# A nanobody interface with DNA polymerase V

This site on DNA polymerase V from Enterobacterales posed a problem of mixed chemistry. Aromatic and aliphatic side chains, which favor burial, lay among serines, charged residues and backbone groups, which need polar partners once water is displaced. A binder had to accommodate both on a surface built largely from helices and loops. All structures and binding effects described here were computed, and none was measured.

Target sequence, possibly a single domain of the protein: MARRYEIYSAFSSAICYETPRGQTVRASDFVRELASFNHHWTLEEASEWIGRYQLSFRLYAEHPGGDKEFFLMNMGRVQRGG

Starting nanobody (VHH): QVQLQESGGGLVQPGGSLRLSCAASGRTSNIINMSWFRQAPGKEREFVAVAIFFFGKTFYADSVQGRFTVSRDDAKNTVYLQMNSLKPEDTAVYYCAIKINIGRTSKEQYWGQGTQVTVSS

Co-folded model of the target and the binder:
Amino acid sequence: MARRYEIYSAFSSAICYETPRGQTVRASDFVRELASFNHHWTLEEASEWIGRYQLSFRLYAEHPGGDKEFFLMNMGRVQRGG
Amino acid sequence: QVQLQESGGGLVQPGGSLRLSCAASGRTSNIINMSWFRQAPGKEREFVAVAIFFFGKTFYADSVQGRFTVSRDDAKNTVYLQMNSLKPEDTAVYYCAIKINIGRTSKEQYWGQGTQVTVSS
């Protein structure tokens, strides 16, 4: 079972910056980052986690193989005022 | 290119406190996270703490939870590890690491050279 810091580290490492949509995450990139922590999630598990826990991200595309892509609705938002 | 400078290690008695600093310089835009790891003699390097910038969250290993605190000074690109209630088992070389975006899909991680913390009577 993945620890929370590993999941959050993997998700933050999967964010692509400065795309045409701003900040985006593909489920396949999240799966790859989780695998670097020896956590082997499916695309479906990764997509479900994003939809359940990352409410500022919205699904906007689905690529071949069920590879969903999400964008940050509030581009550039930082939780600390920095 | 990013350089990390750790400082603040030393010898302290059990129950004491130390504050480690990790200052990052060079190309430090788009920081993903800054982490602390430690390695005791004869053991593998282990996770201690991480500050994840996107979420503004910090996480700690179970063995240090409640005793160690990460804080940040964004103006100086520095994170601190406040270590309280130190125990002999905290004795290790402590390493700082930074992970940054260097392109749309490219990430790099840089490591400091480490600072020795020794907890002993």

Numbering ran sequentially along each chain, not by an antibody scheme. In the starting model, the nanobody's second complementarity-determining region (CDR2) and framework residue Phe47 covered the target's aromatic residues, while CDR1 and CDR3 converged on target Ser13. Each round made replacements in the incumbent, the best design up to that point.

## CDR positions at the rim

Round 1 introduced p.Phe53Val in CDR2, and the replacement was predicted to be helpful. Neither phenylalanine nor valine kept a consistent contact with the target, and binder Asn101 lost its packing against target Tyr17, so the contacts did not explain the gain. The Val53 design became the incumbent.

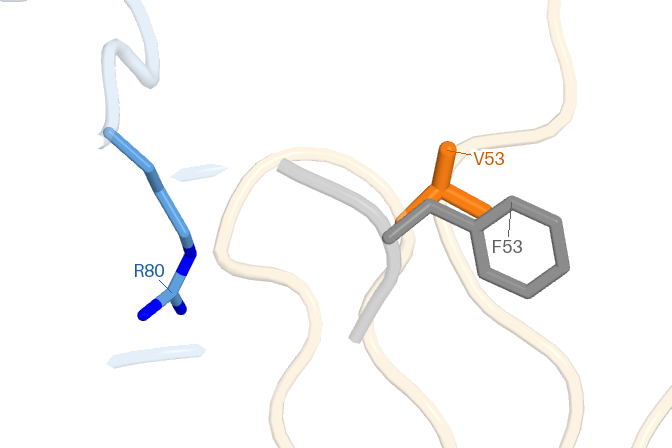
The replacement p.Phe53Val with target Arg80, showing the old side chain in gray, the new one in orange and the target in blue. In every panel, a dashed line is a polar contact in that particular model; the discussion ignores those that don't recur across predictions.

Round 2 tested p.Ile31Val in CDR1, which was predicted to be harmless but no improvement. Neither side chain engaged the target steadily, so trimming a methyl group presumably altered little at the interface. The incumbent kept Ile31.

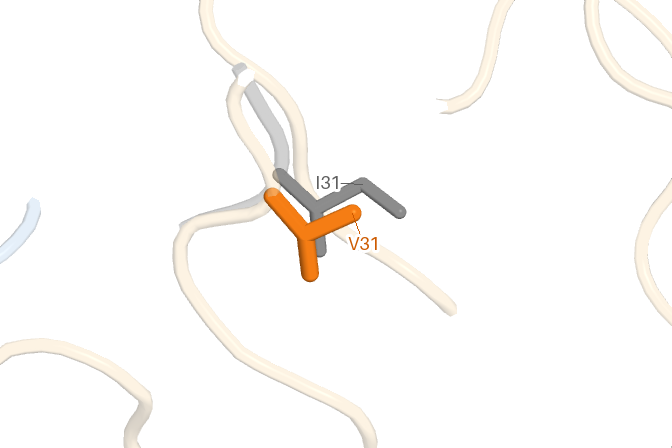
The site of p.Ile31Val, with no target residue near enough to draw.

In round 3, p.Asn101Asp in CDR3 was expected to leave affinity about unchanged. The amide only grazed target Ile15 and Tyr17, as did the similarly sized carboxylate. The new charge was probably exposed enough to remain solvated. The replacement was not retained.

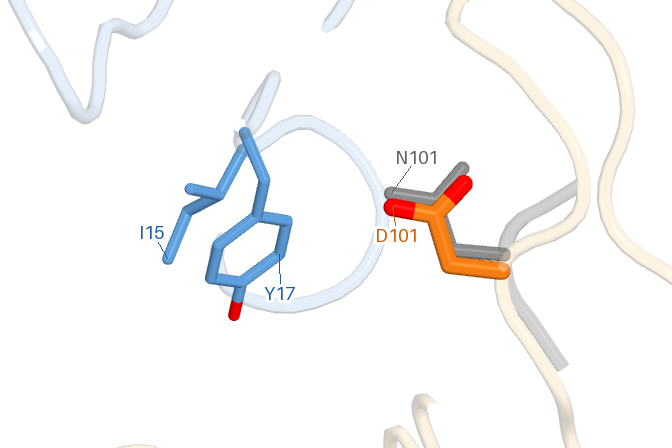
The replacement p.Asn101Asp beside target Ile15 and Tyr17.

## Along the target's first helix

Round 4 combined p.Lys99Ser and p.Lys107Leu in CDR3, a pair expected to reduce affinity greatly. Binder Lys99 had formed a hydrogen bond with target Ser13 and a salt bridge with target Glu33, whereas the short serine held neither. Binder Leu107 still rested against target Ser13 but could not donate the lysine's hydrogen bond to its backbone. The nanobody also shifted on the target. Lost polar contacts were a likely cause, although the cost could not be divided between the replacements. Both were dropped.

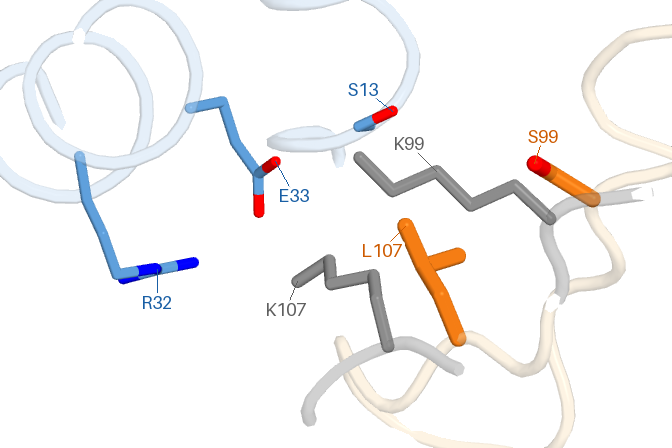
The replacements p.Lys99Ser and p.Lys107Leu with target Ser13, Arg32 and Glu33.

Round 5 made p.Phe55Leu in CDR2, which was predicted to be very harmful. The phenyl ring had lain against target Tyr8, Phe11 and Gln54. Leucine kept the aromatic neighbors but no longer reached the glutamine. Elsewhere, binder Ile52 parted from target Ser9, while binder Phe54 picked up target Tyr17. A broad, flat ring apparently covered this patch better than a smaller, branched side chain, and Phe55 stayed.

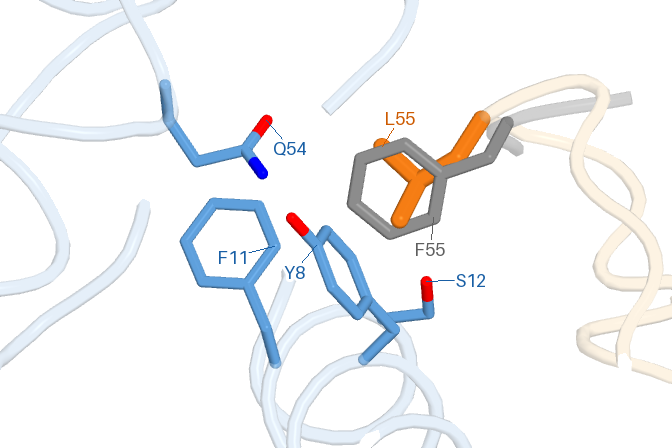
The replacement p.Phe55Leu among target Tyr8, Phe11, Ser12 and Gln54.

For round 6, p.Ile32Glu in CDR1, the expectation was reduced affinity. Isoleucine had covered target Ser12 and Ser13. Glutamate stayed against Ser13 and hydrogen-bonded to it, but gave up Ser12. Binder Asn101 regained target Tyr17, while the salt bridge from binder Lys99 to target Glu33 disappeared. The new hydrogen bond may not have repaid the cost of partly desolvating a carboxylate. The incumbent was unchanged.

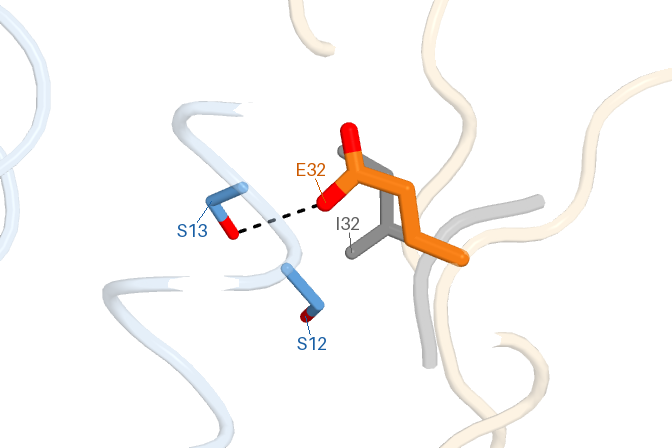
The replacement p.Ile32Glu next to target Ser12 and Ser13.

Round 7 paired p.Lys99Arg with p.Asn101Gln in CDR3, and the combination was predicted to be harmful. Arginine preserved the salt bridge to target Glu33 but not the hydrogen bond to target Ser13. Glutamine brushed target Ile15 and no longer reached Tyr17. The bulkier guanidinium group may have fitted less well than lysine's amine, but its effect was not isolated. Neither replacement was kept.

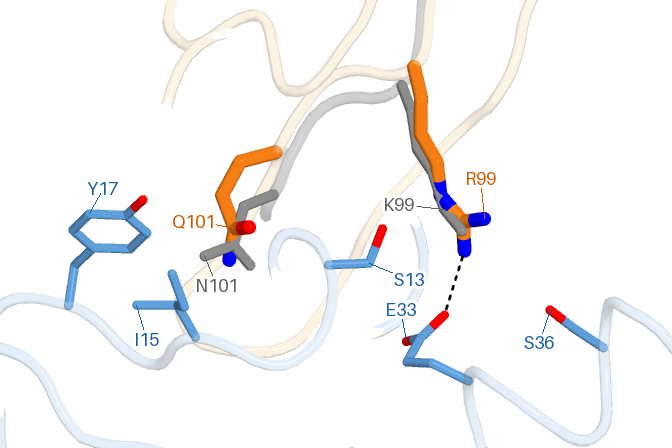
The replacements p.Lys99Arg and p.Asn101Gln with target Ser13, Ile15, Tyr17 and Glu33.

Round 8 joined p.Lys57Glu in CDR2 to p.Asn101Gln in CDR3 and was expected to reduce affinity. Binder Lys57 had sat near the like charge of target Arg4 while leaning on target Tyr8. Glutamate removed that repulsion but formed no salt bridge and only skimmed both residues. Binder Gln101 settled against target Tyr17. One reading was that lysine's long hydrocarbon stem contributed more than its charge cost, though the paired change left this uncertain. The pair was discarded.

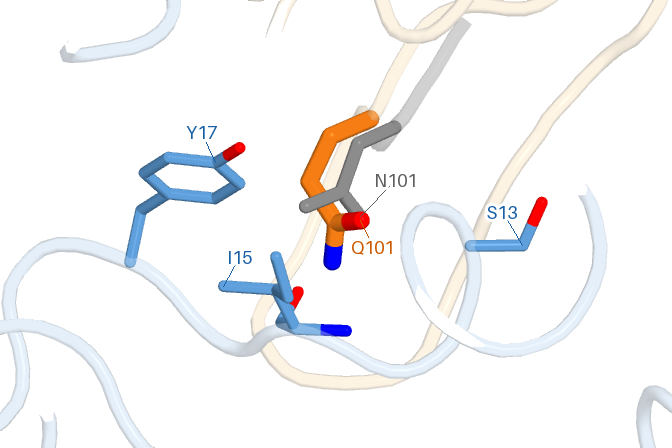
The replacement p.Asn101Gln near target Ser13, Ile15 and Tyr17.

## The target loop and neighboring strands

In round 9, p.Arg104Gly in CDR3 was predicted to be roughly neutral. Arginine's packing against target Cys16 gave way to a hydrogen bond between the glycine backbone and that of target Tyr17. Binder Asn101, Thr105 and Lys107 gained packing against target Tyr17, Cys16 and Glu33, respectively. In exchange, binder Lys99 lost its salt bridge and binder Lys107 its hydrogen bond to the target Ser13 backbone. Gains and losses seemed to cancel, and the incumbent retained Arg104.

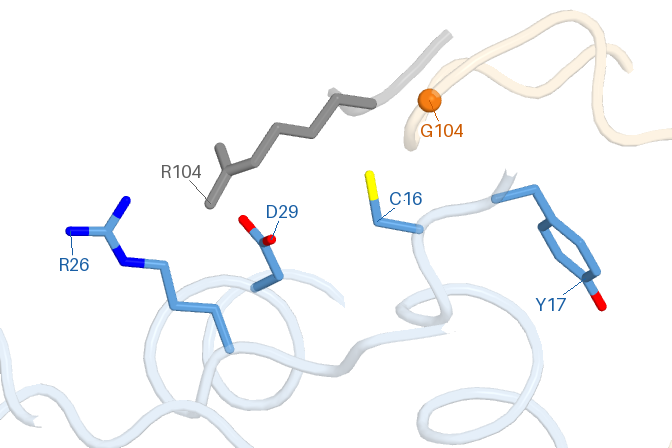
The replacement p.Arg104Gly with target Cys16, Tyr17, Arg26 and Asp29.

Round 10 brought p.Phe54Leu into CDR2, with a large expected reduction in affinity. Phenylalanine had spanned a hydrophobic patch formed by target Ile15 in the loop and target Phe57 and Leu72 in the strands. Leucine fell short of Leu72. Binder Ile52 also lost target Ser9, although binder Asn101 gained target Tyr17. Hydrophobicity alone appeared insufficient without the ring's reach, and the replacement was rejected.

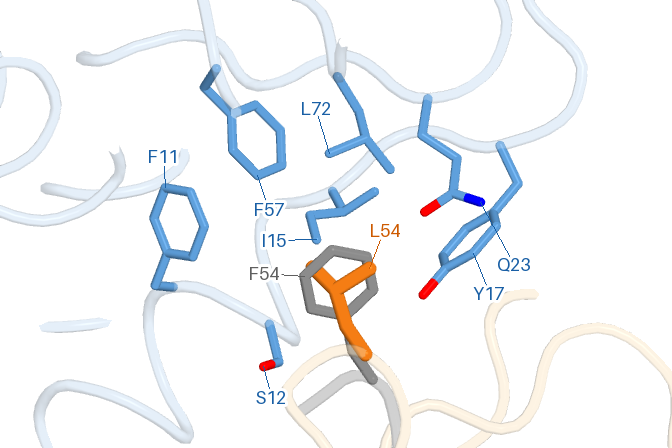
The replacement p.Phe54Leu amid target residues including Ile15, Phe57 and Leu72.

Round 11 combined p.Phe54Ile in CDR2 with p.Thr105Ala in CDR3 and was predicted to be strongly harmful. Like leucine, isoleucine met target Ile15 and Phe57 but missed Leu72. Binder Thr105 had made only glancing contact with target Asp29 and Arg32, and alanine was just as loosely associated with target Cys16. Binder Asn101 and the Arg104 backbone engaged target Tyr17, while binder Lys99 lost its salt bridge. The resemblance to round 10 pointed toward the missing ring, although this round alone could not establish that. The incumbent stood.

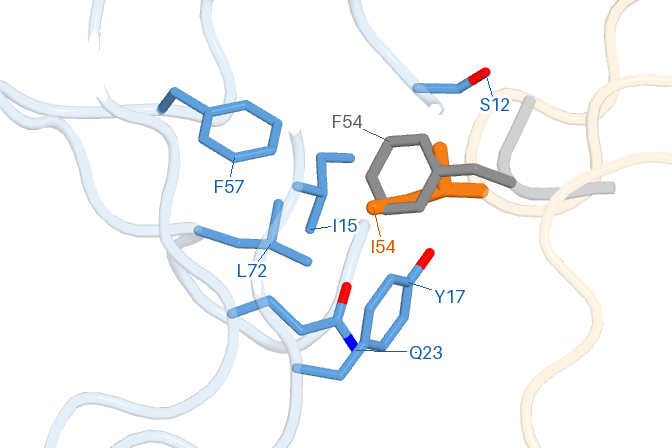
The replacement p.Phe54Ile with target Ile15, Tyr17, Phe57 and Leu72.

## Around the target's serines

Round 12 introduced p.Ile32Thr in CDR1 and p.Lys99Gln in CDR3, together expected to reduce affinity sharply. The smaller threonine scarcely reached target Ser12 and Ser13. Neutral glutamine kept the hydrogen bond to target Ser13 but could not form a salt bridge with target Glu33. Binder Asn101 gained a hydrogen bond to the target Ser13 backbone, and binder Arg104 met target Arg26 and Asp29. These additions apparently did not offset the combined loss of packing and charge pairing, and the variant was set aside.

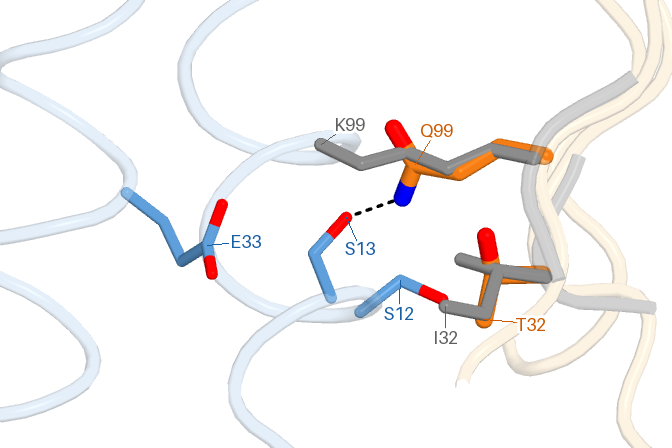
The replacements p.Ile32Thr and p.Lys99Gln with target Ser12, Ser13 and Glu33.

In round 13, p.Lys107Arg in CDR3 was expected to enhance affinity. Lysine had lain against target Ser13 and hydrogen-bonded to its backbone, whereas arginine bonded to the backbone of both target Ser13 and Ile15. Carbonyl groups at the end of a helix often lack partners within it, and a guanidinium group, with donors spread across a plane, was plausibly well suited to bridging them. Arg107 joined Val53 in the new incumbent.

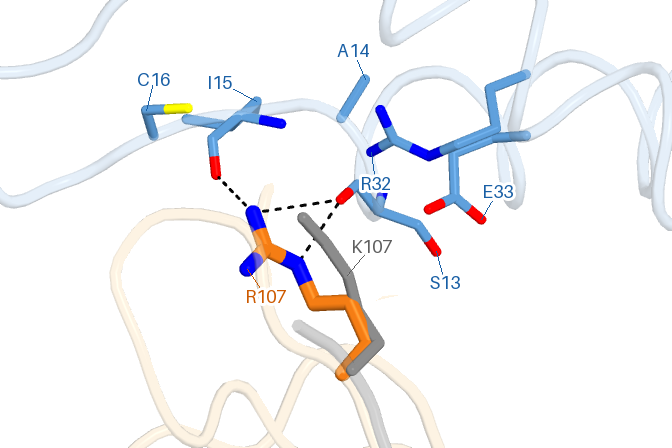
The replacement p.Lys107Arg beside target Ser13, Ala14, Ile15 and Cys16.

Round 14 tested p.Ile32Leu in CDR1 with p.Lys99Arg in CDR3, and the pair was predicted to be harmful. Leucine touched target Ser13 but lost Ser12. This time arginine retained both the hydrogen bond to target Ser13 and the salt bridge to target Glu33. Altered branching at binder position 32 offered one explanation, but Arg99 had also featured in the unfavorable round 7 and could not be cleared. Neither was carried forward.

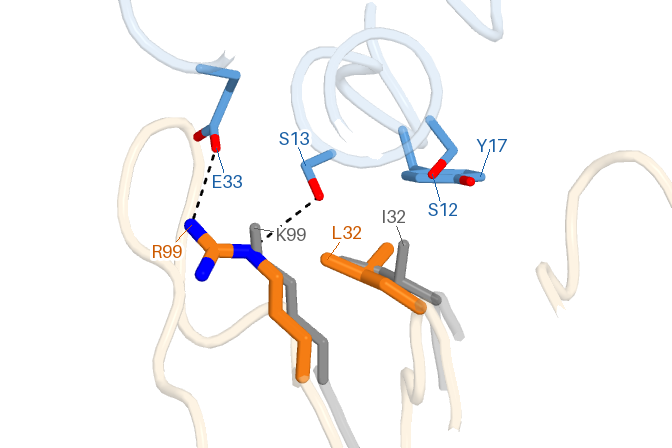
The replacements p.Ile32Leu and p.Lys99Arg with target Ser12, Ser13, Tyr17 and Glu33.

For round 15, p.Phe55Leu in CDR2 with p.Arg107Ser in CDR3, a steep fall in affinity was predicted. In this incumbent, binder Phe55 contacted target Tyr8, Phe11, Ser12 and Gln54, of which leucine kept only the aromatic residues. Serine lost arginine's hydrogen bonds to the target backbone and found no lasting partner, and binder Ile52 again left target Ser9. Because p.Phe55Leu alone had been very costly in round 5, any added cost from serine remained unclear. Both were rejected.

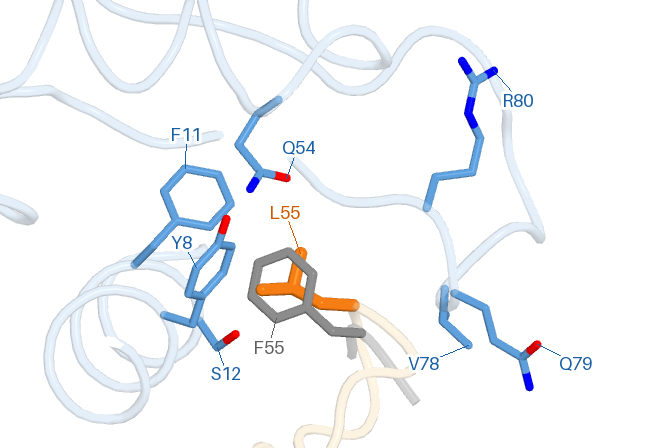
The replacement p.Phe55Leu amid target residues including Tyr8, Phe11, Ser12 and Gln54.

Round 16 coupled p.Asn33Tyr in CDR1 with p.Asn101Gln in CDR3, a combination predicted to be helpful. Binder Asn33 had only grazed target Ser9 and Ser13, while the larger tyrosine packed against Ser9. Binder position 101 remained peripheral, keeping a faint contact with target Tyr17 and losing that with Ile15. Better coverage of the helix by the ring was a plausible source of the gain, but tyrosine was never tested alone. Both replacements entered the incumbent.

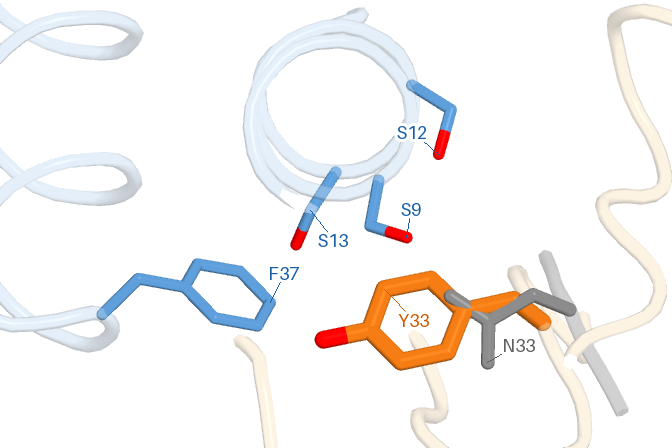
The replacement p.Asn33Tyr with target Ser9, Ser12, Ser13 and Phe37.

## The CDR2 face

Round 17 made p.Val50Pro at the start of CDR2, which was predicted to be severely harmful. Valine had rested against target Tyr5. The proline variant could not be placed reliably on the target, so its contacts were unknown. Proline restricts the backbone and lacks an amide hydrogen, and it may have distorted the strand leading into the loop. Val50 remained.

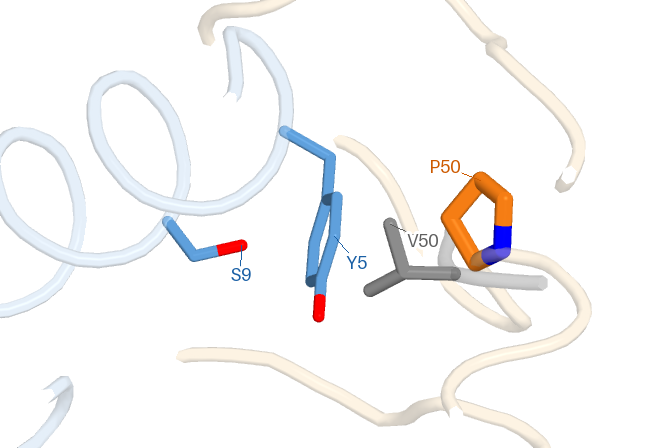
The p.Val50Pro variant laid onto the earlier design's pose, with target Tyr5 and Ser9.

Round 18 tested p.Phe54Ile alone in CDR2, and it was expected to reduce affinity greatly. Isoleucine kept target Ile15 and gained target Ser12, but lost target Phe57 and Leu72. New packing of binder Lys57 against target Tyr8 and binder Gln101 against target Tyr17 did not compensate. Together with rounds 10 and 11, this suggested that the smaller aliphatic side chains could not span the loop and strands as phenylalanine did. The incumbent kept Phe54.

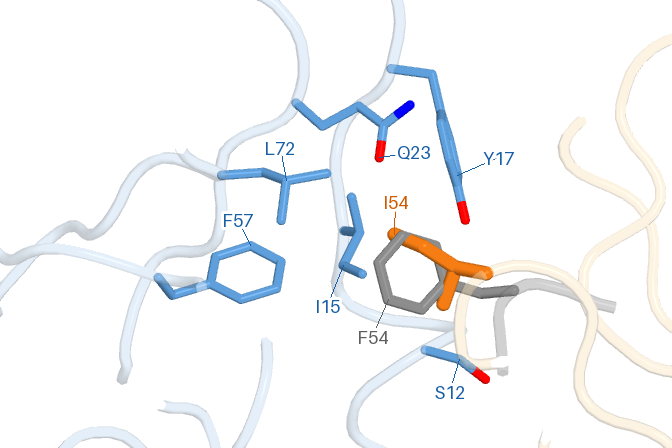
The replacement p.Phe54Ile with target Ser12, Ile15, Phe57 and Leu72.

## The whole interface

The best design was the incumbent from round 16, carrying p.Asn33Tyr, p.Phe53Val, p.Asn101Gln and p.Lys107Arg. It was predicted to be far better than the starting nanobody, and its interface was modelled with confidence.

Final sequence: QVQLQESGGGLVQPGGSLRLSCAASGRTSNIIYMSWFRQAPGKEREFVAVAIVFFGKTFYADSVQGRFTVSRDDAKNTVYLQMNSLKPEDTAVYYCAIKIQIGRTSREQYWGQGTQVTVSS

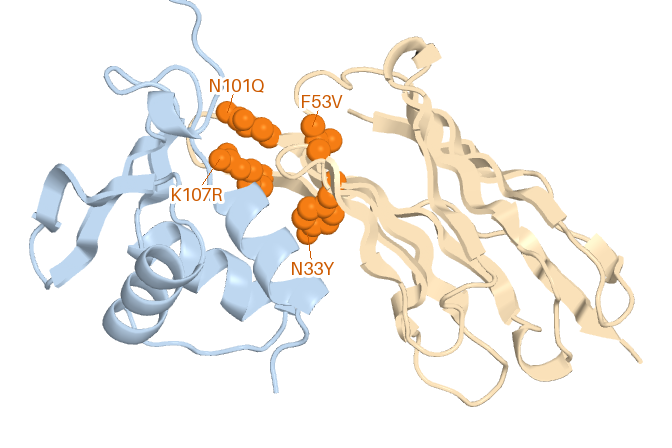
The final complex, with the target in pale blue, the binder in pale orange and the side chains that differ from the start as orange spheres.

The predictions favored a hydrophobic CDR2 face with aromatic rings at binder positions 54 and 55. Phe54 bridged target Ile15, Phe57 and Leu72, while Phe55 covered target Tyr8, Phe11, Ser12 and Gln54. Binder Phe47, Val50, Ile52 and Phe59 extended this face along the target helix from Arg4 to Ser9, although of these only Val50 was varied. In CDR1, the preferred design placed Ile32 and Tyr33 over the target's serines.

In CDR3, the predictions favored long, positively charged side chains, with Arg107 donating hydrogen bonds to the target backbone at Ser13 and Ile15, and Lys99 paired with target Glu33. The case for Lys99 was less direct, since it was only replaced alongside other residues and round 9 lost its salt bridge without a net penalty. Binder Thr105 added a backbone hydrogen bond to target Arg32. Binder positions 31, 101 and 104 tolerated the single replacements tried, and valine was preferred to phenylalanine at position 53.

The predictions argued most strongly against smaller aliphatic residues at binder positions 54 and 55 and proline at position 50. They also disfavored glutamate at position 32 and the combinations that removed positive charge from positions 57, 99 or 107.